Designing a minibinder against a DUF1993 domain-containing protein from Pleosporales

Target sequence: MSLTFHAIAIAPAISALKNAHAFISKGHQHALANNIDPETYLAASLHPDMKDFRFQIYRATDAIKFVPPRINPALQDMTLPDEEKTFEELLARIEKTIKYLEGFSVQDFEGTEGNEVVLKLAAMGKQIRSPALEYVVRFAHPNMWFHLVTAYDILRMKGVDVGKFDFLNGAKSFVVEDLQQQQQQQQ

Starting binder sequence: DDDEDEEELDKIIENIKKAVKEDPDNYALAELLKDVLKMKKKAKKKGNVKETIKKALRLEWQYI

Predicted complex (target, then binder):
Amino acid sequence: MSLTFHAIAIAPAISALKNAHAFISKGHQHALANNIDPETYLAASLHPDMKDFRFQIYRATDAIKFVPPRINPALQDMTLPDEEKTFEELLARIEKTIKYLEGFSVQDFEGTEGNEVVLKLAAMGKQIRSPALEYVVRFAHPNMWFHLVTAYDILRMKGVDVGKFDFLNGAKSFVVEDLQQQQQQQQ
Amino acid sequence: DDDEDEEELDKIIENIKKAVKEDPDNYALAELLKDVLKMKKKAKKKGNVKETIKKALRLEWQYI
Repeated sequence: MSLTFHAIAIAPAISALKNAHAFISKGHQHALANNIDPETYLAASLHPDMKDFRFQIYRATDAIKFVPPRINPALQDMTLPDEEKTFEELLARIEKTIKYLEGFSVQDFEGTEGNEVVLKLAAMGKQIRSPALEYVVRFAHPNMWFHLVTAYDILRMKGVDVGKFDFLNGAKSFVVEDLQQQQQQQQ
Repeated sequence: DDDEDEEELDKIIENIKKAVKEDPDNYALAELLKDVLKMKKKAKKKGNVKETIKKALRLEWQYI
């Protein structure tokens, strides 16, 4: 059996962050290649109430770095203040987040699937209670994806040459191969 | 009415302040507080407190 809570929680987040690192790098290189002030991208937004590109990276990495300590308070936390300003610093934040996630084992997550996670909606005076598995799959991961796709869309709107391939496989973790290999065996 | 709306906005701010104190390493909460305080100042100039409450509650979701 290879399916574990660790594999569900961690591997998709690392894959998403590696692809984001790739498409954000393309945005940085596009600005450099075209003599565009990087602030043009970093301060851009899809709407005033969605905040800027930097904010998307801060919230995407937050969405995932909170998973270990929220499912088990004994697990190592990582402090990520909203301090990165440049593309290089934002990319380093993503790298730091990936390294943090890679530090957890299957055993760190084993038996925590049913732990209660409480999310406070302080401004509303409300809270959400959820089993840890449900929190990860239905809240933390979609929250990360919301901010990563928003970051992608800002770059795309600004004319960076990113596409669905960059979003899904920019880090080239999926092996892309020719269709005809299986037909050789059937002939 | 305006008085009820101002009390509600102040309660929202108080709730966020408590959350910041309880979880000081969640820097998103501190940033949310700063944004909502700016919104309150603008609402006093414009008289749009009820609309400001709606915007503040929507903004909280962005910080989660």

The site combines target helices bearing F55, R59, F139 and N143, loops at D49–K51 and D77–D82, and a largely nonpolar stretch from K120 to G125. The binder has 64 residues in three helices, and residues below are its own unless assigned to the target. All structures and binding effects are computed predictions, with no experiment behind them.

What does I12V+D25T+Y27E+E31F do to the starting design? It is predicted to impair binding. Y27 on helix 2 lies against target T79, L80 and P81, whereas glutamate keeps only T79. F31 gains target P81 and D82, and V12 retains target A123, so losing tyrosine's broad ring is a plausible cause.

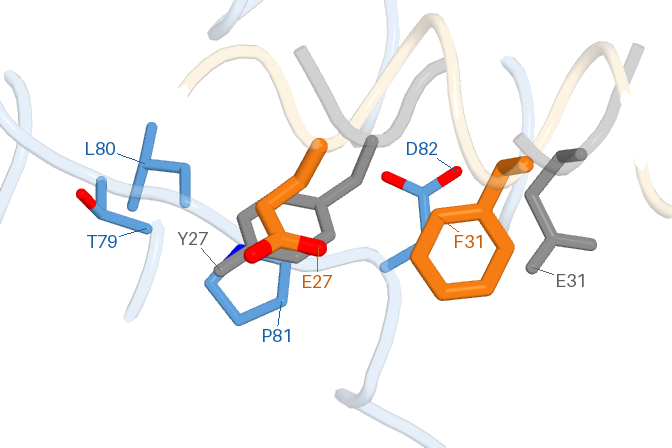
Y27E and E31F near target T79–D82, with old side chains gray, new ones orange and target residues blue. In every panel, a dashed line is a polar contact in that particular model; only those that persist from model to model count as bonds in the text.

How does I16V+Y27R+L59D+Y63V fare? The modelled interface deteriorates sharply. R27 holds only P81 of the target loop. On helix 3, V63 gives up tyrosine's contacts with target K51 and F55, while V16 still meets target A123. Removing both aromatic side chains probably costs too much packing.

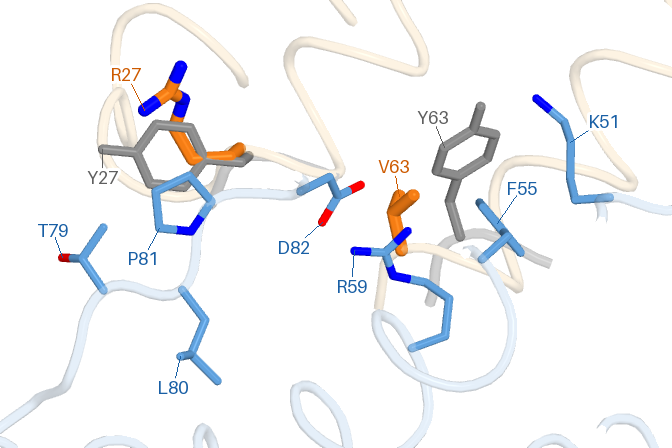
Y27R and Y63V beside target K51, F55 and T79–D82.

What follows from I12L+E22K? The pair is expected to reduce affinity. Leucine preserves the contact between helix 1 and target A123, but reversing the charge at position 22 breaks a salt bridge to target K120, which may explain the decline.

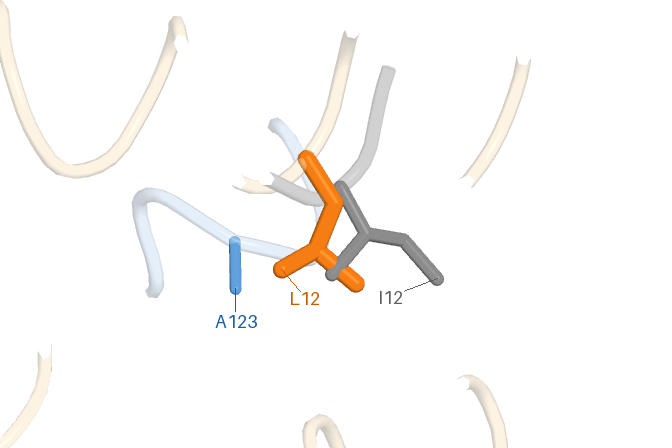
I12L next to target A123.

What happens with I12W+E60W+Y63V+I64T? This design is far less likely to bind, by the model, and cannot be placed reliably. Originally, E60 hydrogen-bonds to the backbone of target A122–M124, and I64 rests on target L121 and F139. Tryptophan cannot mimic a carboxylate, but without dependable new contacts the cause stays open.

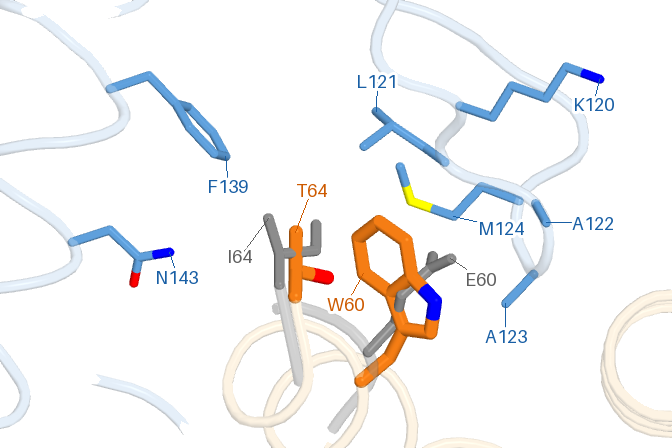
E60W and I64T with target K120–M124, F139 and N143.

And with I16K+L57F+R58L+Y63F? These replacements are predicted to weaken binding greatly, again leaving the bound arrangement uncertain. Lysine puts a charge where I16 meets nonpolar target A123, and leucine cannot reproduce R58's salt bridge to target D49. Either could contribute, as could the new phenylalanines.

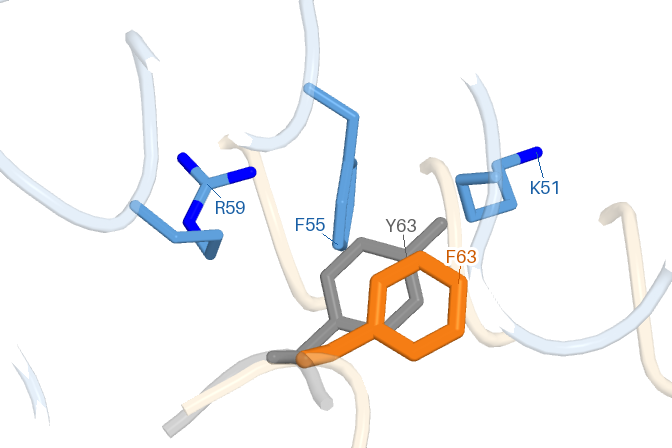
Y63F near target K51, F55 and R59.

How does D35F+E60D affect the design? The modelled interface deteriorates. The shorter D60 keeps its hydrogen bonds to the target backbone, whereas F35 trades a salt bridge with target K51 for a glancing contact. That lost charge pairing seems the likelier cost.

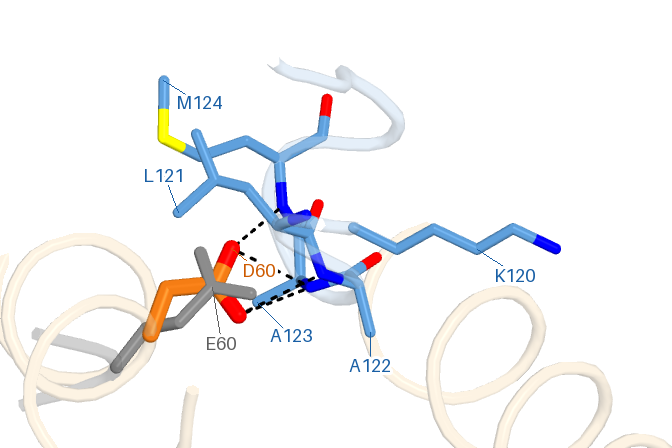
E60D alongside target K120–M124.

What comes of N15I+L57Y? It is expected to reduce affinity. I15 settles against target A122, which asparagine only brushes, and Y57 keeps leucine's partners, target A123 and M124. Y63 loses its hydrogen bond to target K51, but the contacts offer no clear explanation.

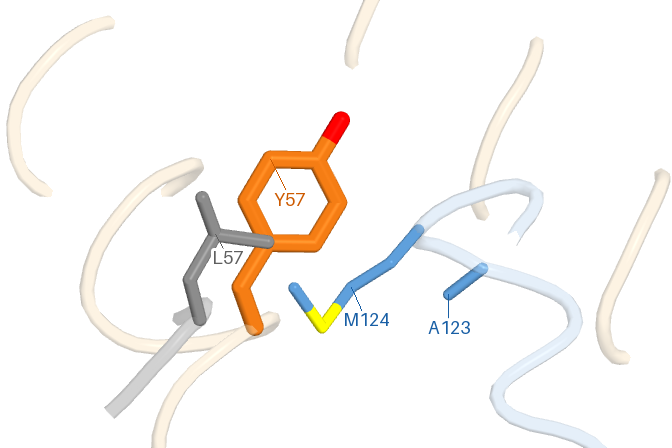
L57Y beside target A123 and M124.

Where does A28G+I64V lead? It is predicted to improve binding and becomes the current lead. G28 largely withdraws from target R59, while V64 lets go of target L121 but keeps target F139 and N143. Elsewhere, E31 gains a salt bridge to target K51 and L59 reaches target D49. Smaller side chains may let the binder settle differently, even though Y63's hydrogen bond disappears here too.

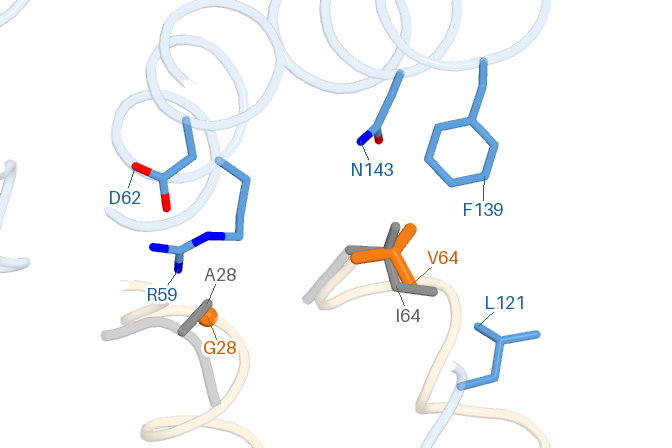
A28G and I64V with target R59, D62, L121, F139 and N143.

How does I12F+N15A+Y27W+Y63V compare with this lead? It is predicted to impair binding severely. W27 retains the loop contacts, and F12 and A15 meet target A123 and A122, respectively. V63, however, leaves target K51 and F55 for R59, making the missing tyrosine a reasonable suspect.

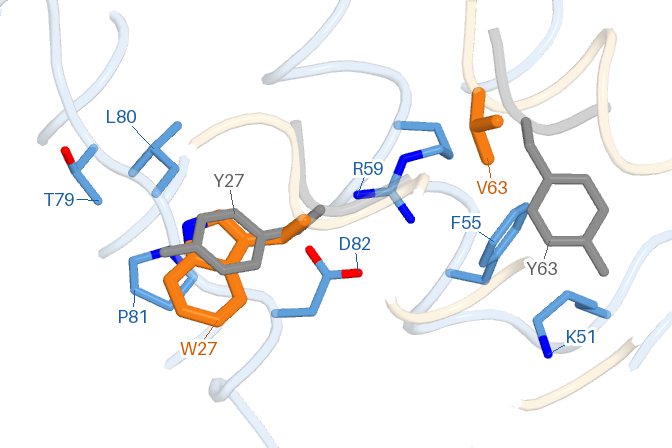
Y27W and Y63V near target K51, F55, R59 and T79–D82.

What is the effect of K11E+N15R+A19E+L32F? The set is expected to enhance affinity and is carried forward. Positions 15 and 19 previously only graze the target. Now R15 hydrogen-bonds to the backbone of target A122 and A123, and E19 takes over the salt bridge to target K120 from E22. F32 newly reaches target A123, while E11 makes no lasting contact. The gain plausibly comes from engaging both the backbone and the side chains of this stretch.

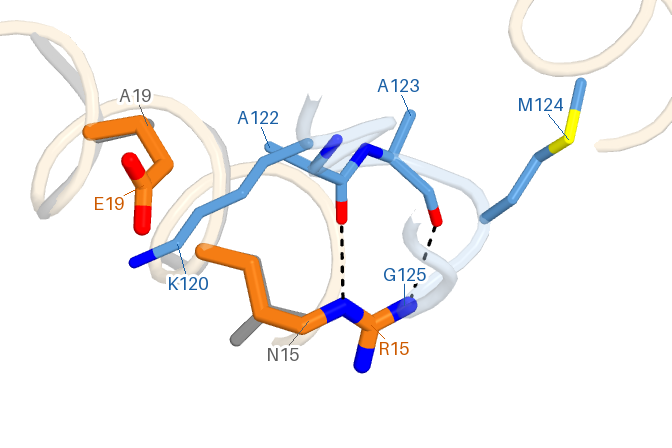
N15R and A19E beside target K120 and A122–G125.

Does E31K+F32S+L57I+Q62M change the picture? Predicted binding stays about the same, so the current lead stands. K31 loses target K51 and F55, and S32 loses target A123, while I57 keeps leucine's contacts. M62 exchanges a hydrogen bond to the backbone of target D49 for nonpolar contact with target F55 and F146. Gains may offset losses, or these contacts may matter little.

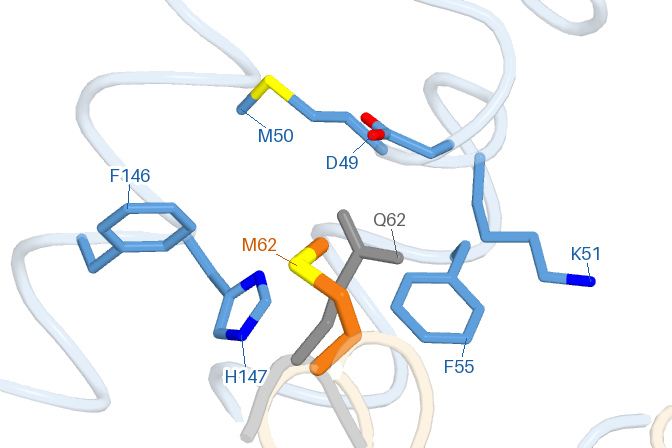
Q62M among target D49, M50, F55 and F146.

What about R15F+Y27H+E31T+Y63R? The modelled interface deteriorates markedly. Phenylalanine cannot donate R15's hydrogen bonds, and R63 only skims target F55. H27 preserves the loop contacts, while T31 swaps its salt bridge for a hydrogen bond to target D82. The losses at positions 15 and 63 look the most costly.

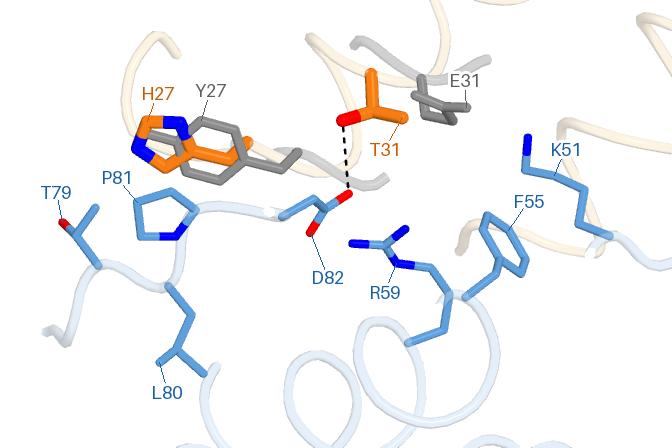
Y27H and E31T with target K51, F55 and T79–D82.

How does a round with E19A+D35E+E51K+R58K turn out? Expected affinity is essentially unchanged, and the replacements are not kept. E35 and K58 conserve their charges and their salt bridges to target K51 and D49, though E31 loses its contacts. When A19 releases target K120, E22 steps back in, suggesting that either acid can serve. Binder position 51 stays off the interface.

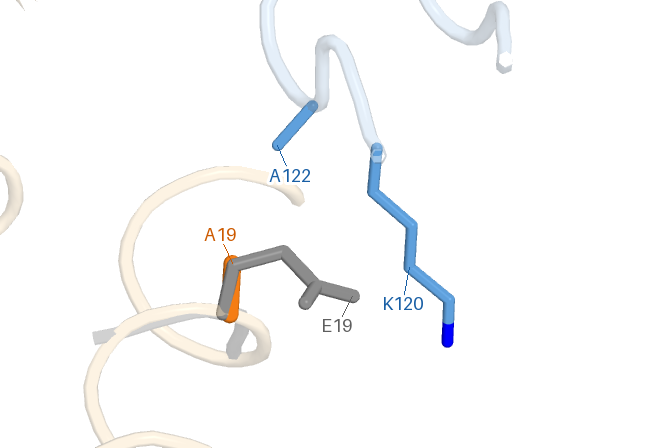
E19A near target K120 and A122.

What does I12F+E22D+Y27G+E31K bring? It is predicted to weaken binding substantially. Glycine forfeits tyrosine's hold on target T79–P81, F12 scarcely meets target A123, and D22 has no stable partner. Since E31K also appears in a neutral round, the lost packing at positions 27 and 12 is the more persuasive explanation.

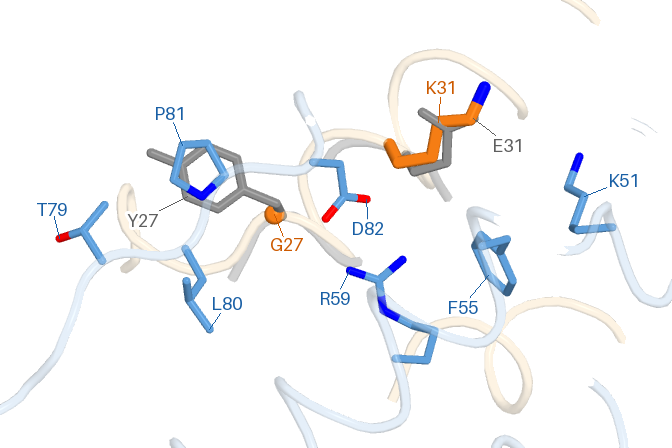
Y27G and E31K beside target K51, F55 and T79–D82.

How does the lead respond to Y27Q+E31A+E60K+V64P? It becomes much less likely to bind, by the model. K60 loses the hydrogen bonds to target A122–M124, whose backbone presumably needs an acceptor. P64, which lacks an amide hydrogen, loses the backbone hydrogen bond to target N143 and the contact with target F139. Q27 also slips off target T79 and L80, so the blame cannot be divided.

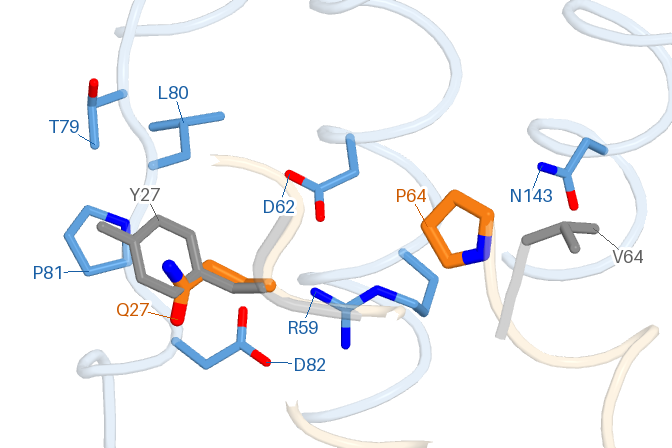
Y27Q and V64P near target T79–D82 and N143.

What results from D25N+E31G+M39L+R58K? The modelled interface is about as good as before, and the current lead remains. N25 replaces a like-charge encounter with target D77 by hydrogen bonds to target D77, T79 and K65. K58 keeps its salt bridge and L39 has no lasting contact. G31 abandons target K51 and F55, perhaps cancelling the gain.

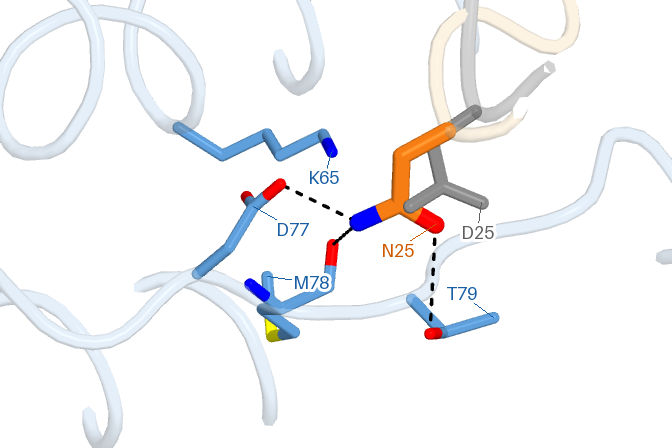
D25N with target K65 and D77–T79.

What does I16W+Q62W do? It is expected to reduce affinity greatly. W16 still meets target A123, and W62 adds target F55, F146 and H147 but loses glutamine's hydrogen bond to target D49. R15 also leaves target G125, and E31's salt bridge breaks. Because M62 drops the same hydrogen bond in a neutral round, crowding by the large rings is the better guess.

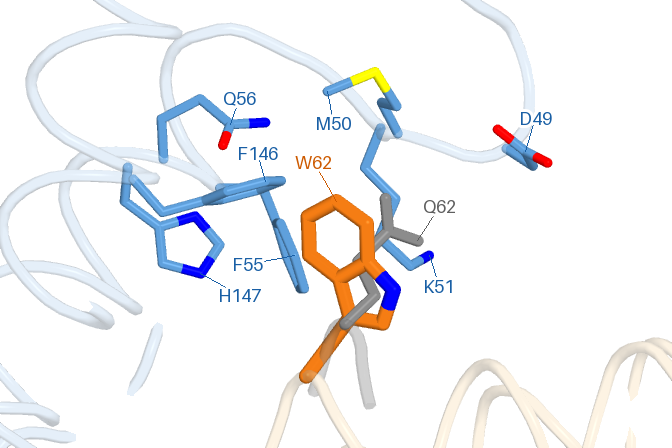
Q62W among target D49, M50, F55, F146 and H147.

The best design overall carries A28G+I64V and K11E+N15R+A19E+L32F, and is predicted to bind more strongly than the start, with a confidently modelled interface.

Its sequence is: DDDEDEEELDEIIERIKKEVKEDPDNYGLAEFLKDVLKMKKKAKKKGNVKETIKKALRLEWQYV

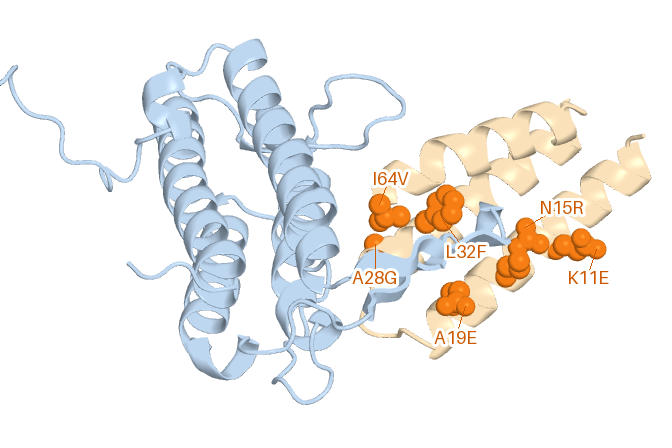
The whole final complex, with the target pale blue, the binder pale orange and side chains that differ from the start as orange spheres.

The predictions favor a binder that surrounds target K120–G125. That means E60 and R15 hydrogen-bonding to the backbone, an acid at position 19 or 22 facing target K120, and nonpolar packing from I12, I16, L57 and W61. They also favor tyrosine at position 27 against target T79–P81 and at 63 against target F55, an acid at 35 for target K51, and a base at 58 for target D49. Small G28 and V64 are favored as a pair, while positions 25, 31 and 32 appear more forgiving.

The predictions disfavor losing either tyrosine, replacing the acid at 60 with a basic or bulky residue, and placing large rings at 12, 16 or 62. Every round changes several residues together, so these preferences for individual positions remain inferences.